Interviewer: The target is the Transglycosylase SLT domain-containing protein from Verrucomicrobiales bacterium: MIQKAKPRGSAIVTNFTSAARPRARLSCSTSSPTRRRNRTWPSANPAWPSAWPRNWPPGGNRAAPAPPATIIDVRRRRPKRRWLRWLLLLIVIDAAAFYWWWNNQVERRYNGIIRDAAAEFGVEHALIKAVIWQESRFDEKAVGQAGEIGLMQLMELAAFEWADEHGVHDFEYAHVFDPRTNILAGTYYLKTRLARYPRADDPLPYALADYNAGRAHVLRWAKEAARTNSALFLQNMDYPGTRRYIDQVTQRRDHYR

The starting nanobody, numbered sequentially, is: QVQLQESGGGLVQPGGSLRLSCAASGSISSDDYVGWYRQAPGKQREPVAISPDEDNTVYAEPVKGRFTISRDNAQNKVYLQMNSLKPEDTAVYYCWLVRMSSLTESWGQGTQVTVSS

Modelled complex:
């Protein structure tokens, strides 16, 4: 087992796996609609004497109110409100369609590079793509809290591991902002993690845990029967973020197949 | 290649504050990455705060909520406001810039920050 991998779990590195929380969900959209609520209605007050005129405050002492209601409705009420709702619905539908189309274009942008890396390193292309989705959502400019760079969120030591092994001259860490360089180096890193667990019934959970949390934690979780039984390995894992990472990458890989 | 010069380091008591400044010799584009790294004695250099563009910032977990990076592209400067300093923050702090048009890194020479009672 050749290993040059560097452990990442100890550095509080939380790739995108732990963060994924919505922003500012708090919304100040204070919607307090009660304004319309005071339009109460109906409760007539009939418990009172039956001889009372129904027009209490009995129209007896008061003329029927003069209702200028017709003025208001004229402009806006019925037809204007309906077309406004249809307009809003169209805007929402168009925005959703554009957003879906845009996300589809983003995900396709790197398919050629992913296939090249898959062919070079013998790593399934759907897995590479799932890792990119999980790590950066295809944002080639992403930078993580521990300084991870780009599509596959590479640490400096992982990038230099690839560069050294492949004789890349004049290599600098910033070069992994380049999508091809990032995917090649990241796929090599993923390959070496997959190769560490040849005796497992499924090396993928081990390799993804190694990728996300680091080897020291993988060795702690892979005791005894869990060295070869991936279901037991997953049960031993006490990092919910890493478990979620594995689940999300695996589901996404199945989606891209 | 852009040259970077840090200033504002020094000795401060725990709980104190410092503001680091970094002057760049060339213009900083809104797409350029700027940031601060630190290196404590005997440790590897680690990121502290990174601004990938004018609108976004990323902080290392130990400093989140205490440190604030800002940039002034018109003045070609980058700042790091450090509040509630702890002895663990003692390190040499380096300014960092990546020119995205050429994928070129630039590093400052570093400024010492010491937090000691």
């Amino acid at each position: 087992m050749i290993q040059k991998a560097k452990p990442r779990g100890s550095a509080i590195v939380t790739n995108f796996t732990s963060a994924a929380r919505p922003r500012a969900r708090l919304s100040c959209s204070t919607s307090s609609p009660t304004r319309r609520r005071n339009r109460t209605w109906p409760s007539a007050n009939p418990a009172w004497p039956s001889a009372w005129p129904r027009n209490w405050p009995p129209g007896g002492n008061r003329a029927a109110p003069a209702p200028p209601a017709t003025i208001i409705d004229v402009r806006r009420r019925r037809p204007k409100r309906r077309w406004l709702r249809w307009l809003l619905l169209l805007i929402v539908i168009d925005a959703a369609a554009f957003y879906w189309w845009w996300n589809n274009q983003v995900e396709r942008r790197y398919n050629g590079i992913i296939r090249d890396a898959a062919a070079e390193f013998g790593v399934e292309h759907a897995l590479i793509k799932a890792v990119i989705w999980q790590e950066s959502r295809f944002d080639e400019k992403a930078v993580g809290q521990a300084g991870e760079i780009g599509l596959m969120q590479l640490m400096e030591l992982a990038a230099f591991e690839w560069a050294d092994e492949h004789g890349v001259h004049d290599f600098e860490y910033a070069h992994v902002f380049d999508p091809r360089t990032n995917i090649l180096a990241g796929t090599y890193y993923l390959k070496t993690r997959l190769a560490r667990y040849p005796r497992a019934d499924d090396p993928l959970p081990y390799a993804l845990a190694d990728y996300n949390a680091g080897r020291a934690h993988v060795l702690r979780w892979a005791k005894e029967a869990a060295r070869t039984n991936s279901a037991l390995f997953l049960q031993n894992m006490d990092y919910p973020g890493t478990r979620r990472y594995i689940d999300q990458v695996t589901q996404r890989r199945d989606h891209y197949r | 290649q852009v040259q970077l010069q840090e200033s504002g380091g020094g000795l401060v008591q725990p709980g104190g504050s410092l503001r680091l400044s970094c002057a760049a010799s060339g213009s900083i584009s809104s797409d350029d990455y700027v940031g601060w790294y630190r290196q404590a004695p005997g440790k590897q250099r680690e990121p502290v705060a990174i601004s990938p563009d004018e609108d976004n910032t990323v902080y290392a977990e130990p400093v989140k909520g205490r440190f604030t990076i800002s940039r002034d592209n018109a003045q070609n400067k980058v700042y790091l406001q450090m509040n509630s300093l702890k002895p663990e923050d003692t390190a040499v702090y380096y300014c960092w810039l990546v020119r995205m048009s050429s994928l070129t890194e630039s590093w400052g020479q570093g400024t010492q920050v010491t937090v000691s009672s």

Designer: All structures and binding outcomes here are computed predictions, not measurements.

Interviewer: The first mutant has threonine in place of Val58, a CDR2 residue resting against the target's Gln145. What happens?

Designer: It is expected to reduce affinity, and no reliable binding pose emerges. Threonine keeps valine's shape but trades a methyl for a hydroxyl, so this contact may need a nonpolar surface.

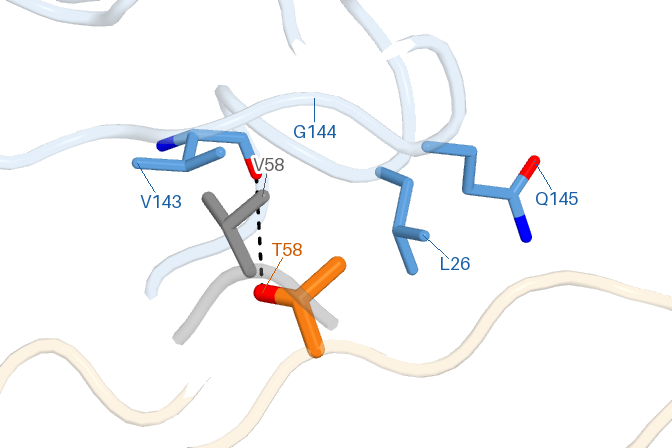
Threonine in place of Val58 near the target's Val143, Gly144 and Gln145, with the old side chain gray, the new one orange and target residues blue. Here and below, any dashes link polar atoms that lie close in one sampled model; the text counts only contacts that most of the models share.

Interviewer: In CDR3, Met100 lies against the target's Phe177. What about isoleucine there?

Designer: That is expected to enhance affinity greatly, and this mutant becomes the parent sequence. Ile100 still meets Phe177, but the nanobody shifts: the backbones of its Asp31 and Pro52 now hydrogen-bond to the target's Lys141, and its Glu105 moves away from the target's similarly charged Glu172. The stiffer, branched side chain may favor this seating.

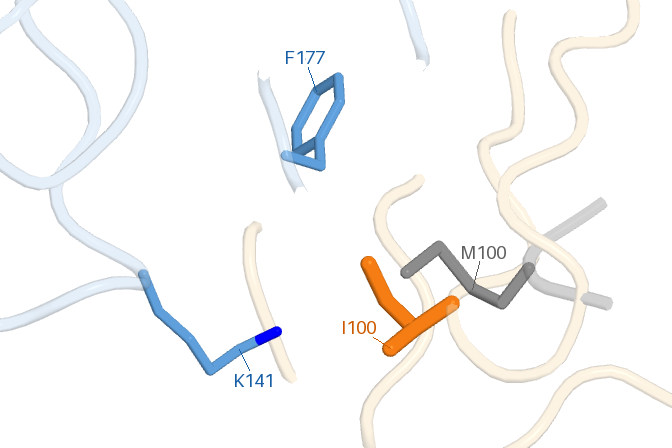
Isoleucine in place of Met100, with the target's Lys141 and Phe177.

Interviewer: Tyr33 in CDR1 touches the target's Lys141, Val143 and Phe177, and hydrogen-bonds to the Lys141 backbone. How does tryptophan fare?

Designer: A large reduction in affinity is expected. The complex has no dependable arrangement, perhaps because the double ring is too bulky for this space.

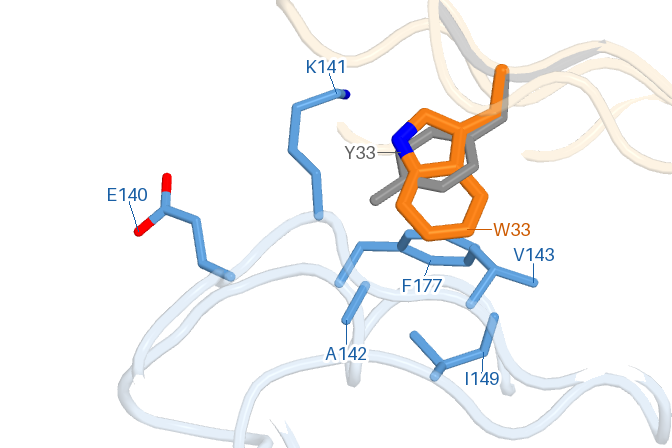
Tryptophan in place of Tyr33, overlaid on the parent's pose beside the target's Lys141, Val143 and Phe177.

Interviewer: And aspartate in place of Tyr33, next to that same lysine?

Designer: This too is expected to reduce affinity sharply, leaving the pose uncertain. Any attraction to Lys141 probably cannot repay the cost of putting a charge against Val143 and Phe177.

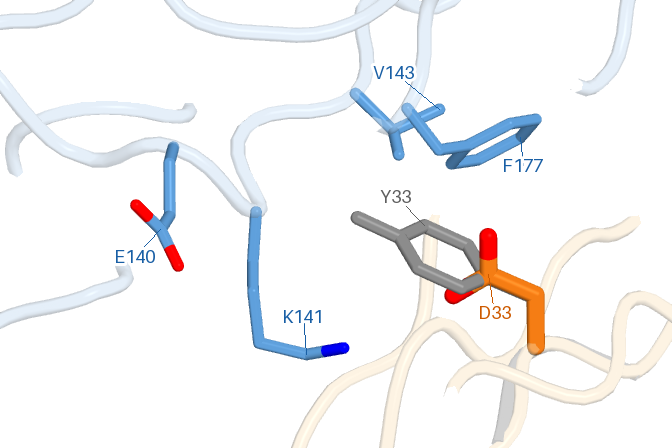
Aspartate in place of Tyr33, overlaid on the parent's pose near the target's Lys141, Val143 and Phe177.

Interviewer: Leu103 in CDR3 contacts the target's Phe177 and Asp178. What does valine do there?

Designer: Predicted affinity falls steeply, and the nanobody finds no convincing placement. Valine is also hydrophobic, but may be too short to reach those residues.

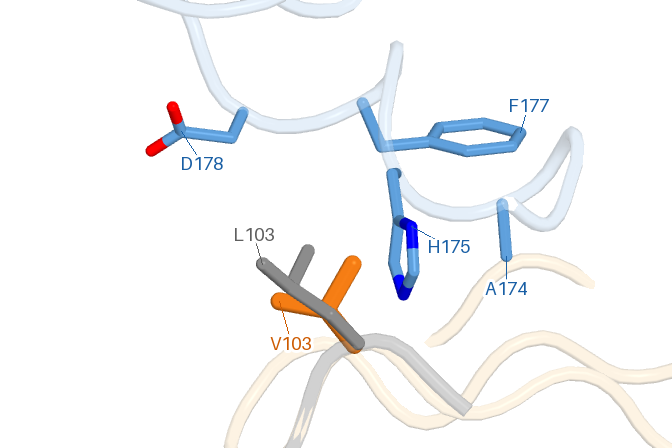
Valine in place of Leu103, overlaid on the parent's pose by the target's Phe177 and Asp178.

Interviewer: Now take lysine in place of Tyr33, with glutamate in place of Asn56, a CDR2 residue with no consistent target contact.

Designer: The pair is expected to reduce affinity greatly. No trustworthy pose results. Lysine would bring positive charge beside the target's Lys141, but either mutation could be responsible.

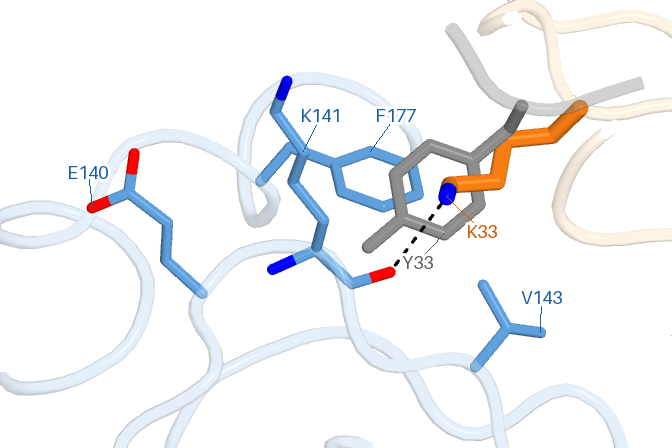
Lysine in place of Tyr33, near the target's Glu140, Lys141, Val143 and Phe177.

Interviewer: What about histidine in place of Tyr33, plus glutamate in place of Asp31, whose backbone bonds to the target's Lys141?

Designer: Much weaker binding is predicted, without a settled pose. Histidine's ring is smaller and more polar than tyrosine's, which may suit this patch poorly, though its effect cannot be separated from the glutamate's.

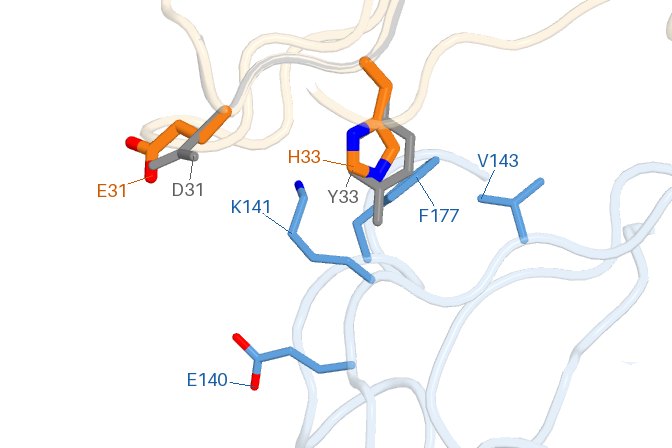
Histidine in place of Tyr33 and glutamate in place of Asp31, overlaid on the parent's pose near the target's Lys141, Val143 and Phe177.

Interviewer: Ile50 in CDR2 sits against the target's Val143. Suppose it becomes tyrosine.

Designer: That is expected to reduce affinity substantially. The modelled complex becomes unreliable, possibly because a long, rigid ring crowds a spot that compact isoleucine fits.

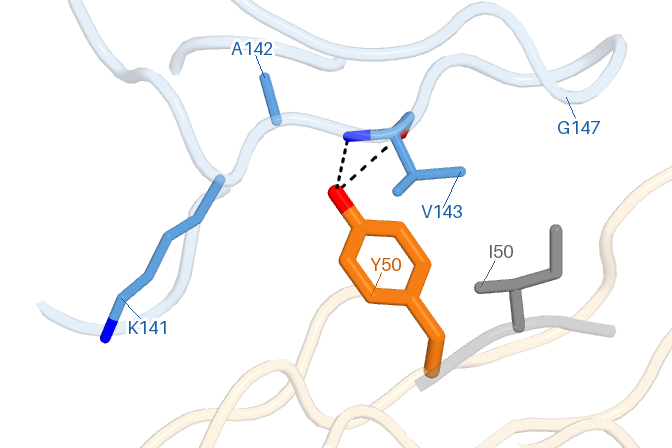
Tyrosine in place of Ile50, with the target's Ala142, Val143 and Gly147.

Interviewer: Glu105 in CDR3 only grazes the target's Ala174. How does tyrosine do in its place?

Designer: The expected result is a large loss of affinity, with no clear pose. So light a contact doesn't explain that.

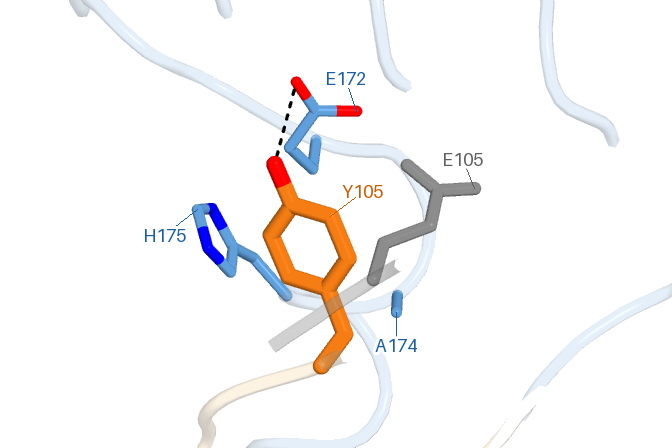
Tyrosine in place of Glu105, near the target's Glu172, Ala174 and His175.

Interviewer: Back to Tyr33 and its contacts with the target's Lys141, Val143 and Phe177. What about isoleucine?

Designer: It is expected to reduce affinity. Ile33 still touches Lys141 and Phe177, but loses Val143 and the hydrogen bond. The nanobody shifts, taking its Leu103 off Phe177 and bringing its Glu105 near the target's Glu172. A hydrophobic side chain seems able to sustain a pose here, if a less favorable one in this parent.

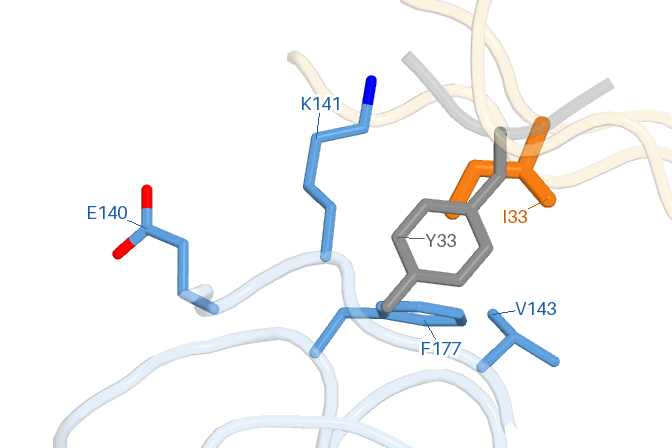
Isoleucine in place of Tyr33, with the target's Lys141, Val143 and Phe177.

Interviewer: And glycine in place of Tyr33?

Designer: Affinity is expected to drop heavily, and the placement is unresolved. Glycine leaves no side chain to cover Phe177 and may also loosen the nanobody's backbone.

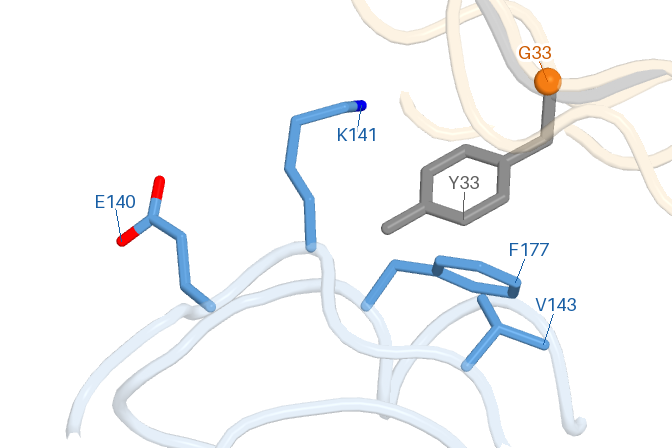
Glycine in place of Tyr33, overlaid on the parent's pose by the target's Lys141, Val143 and Phe177.

Interviewer: Pro52 in CDR2 touches the target's Val143 and bonds through its backbone to Lys141. What does glutamine change?

Designer: The mutation is expected to reduce affinity. Gln52 merely brushes Lys141, and in the shifted pose the nanobody also loses hydrogen bonds from Asp31 to Lys141 and from Glu61 to the target's Gln145. Proline's rigidity probably holds the loop in position.

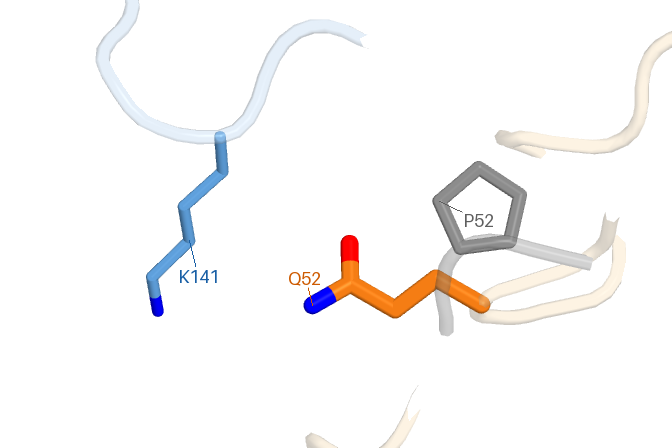
Glutamine in place of Pro52 near the target's Lys141, with the parent overlaid on the new pose.

Interviewer: Consider arginine in place of Asn56, with threonine in place of Ser102 in CDR3. Neither old residue holds a lasting contact with the target.

Designer: Together they are expected to enhance affinity, and both pass into the parent sequence. Arg56 forms a salt bridge with the target's Asp139, while Thr102 still makes no regular contact. The bridge is a plausible cause, but neither mutation appears alone.

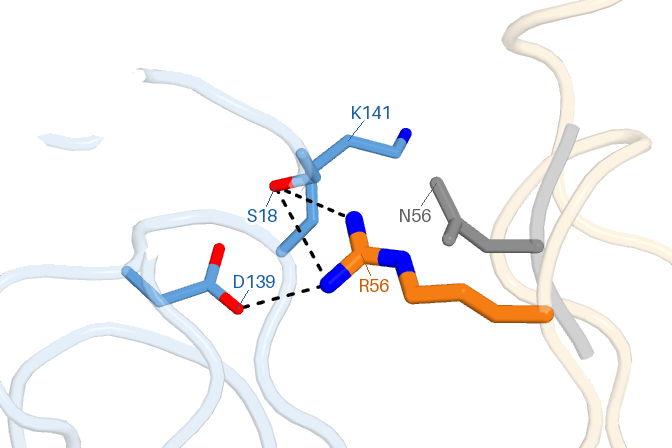
Arginine in place of Asn56, with the target's Asp139 and Lys141.

Interviewer: In this parent, Tyr33 keeps its three target neighbors but lacks the hydrogen bond. What about arginine there, with asparagine in place of Tyr59, a CDR2 residue that skims the target's Gln145?

Designer: That combination is expected to reduce affinity markedly, and no credible pose appears. It fits the poor predictions for other charged residues at 33, though Asn59 may contribute.

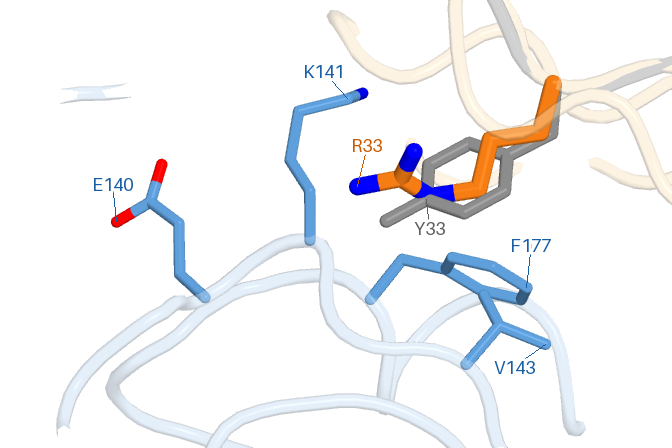
Arginine in place of Tyr33, overlaid on the parent's pose near the target's Lys141, Val143 and Phe177.

Interviewer: And valine in place of Tyr33, against the target's Lys141, Val143 and Phe177?

Designer: Valine is expected to enhance affinity, and it is kept. Val33 touches only Phe177. The nanobody's Ile100 now reaches Lys141 and its Val98 meets the target's Ala174, although its Trp96 and Leu103 leave Phe177. A small hydrophobic residue may let CDR3 repack. The contacts don't explain why similar isoleucine fares differently, and that mutant has a different parent.

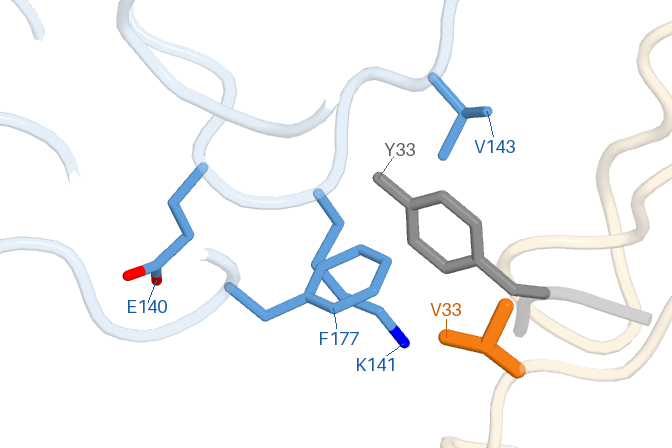
Valine in place of Tyr33, with the target's Lys141, Val143 and Phe177.

Interviewer: Which design comes out best overall?

Designer: The one with Val33, Arg56, Ile100 and Thr102. Its interface is confidently modelled, and its predicted affinity is far above the starting nanobody's: QVQLQESGGGLVQPGGSLRLSCAASGSISSDDVVGWYRQAPGKQREPVAISPDEDRTVYAEPVKGRFTISRDNAQNKVYLQMNSLKPEDTAVYYCWLVRISTLTESWGQGTQVTVSS

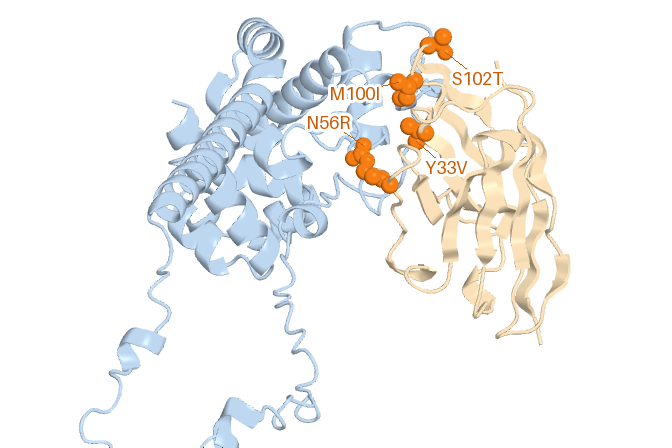
The final complex, with the target pale blue, the nanobody pale orange and side chains that differ from the start as orange spheres.

Interviewer: So what does this target want from a binder?

Designer: The predictions favor aliphatic side chains around two hydrophobic target residues. Phe177, on a helix, takes the nanobody's Val33, Val98 and Ile100, with Leu103 alongside on the target's Asp178. Val143, in a loop, takes Ile50, Pro52 and Val58.

Polar contacts surround these patches. The target's Lys141 bonds to the backbones of Asp31 and Pro52 and pairs with Asp31's charge, its Asp139 pairs with Arg56, and its Gln145 hydrogen-bonds to the framework's Glu61.

At nanobody position 33, the predictions favor valine, tolerate tyrosine, and argue against charge, tryptophan or glycine. They also disfavor threonine at 58, glutamine at 52, shortening Leu103, and tyrosine at 50 or 105, even though Glu105 ends up near the target's negatively charged Glu172.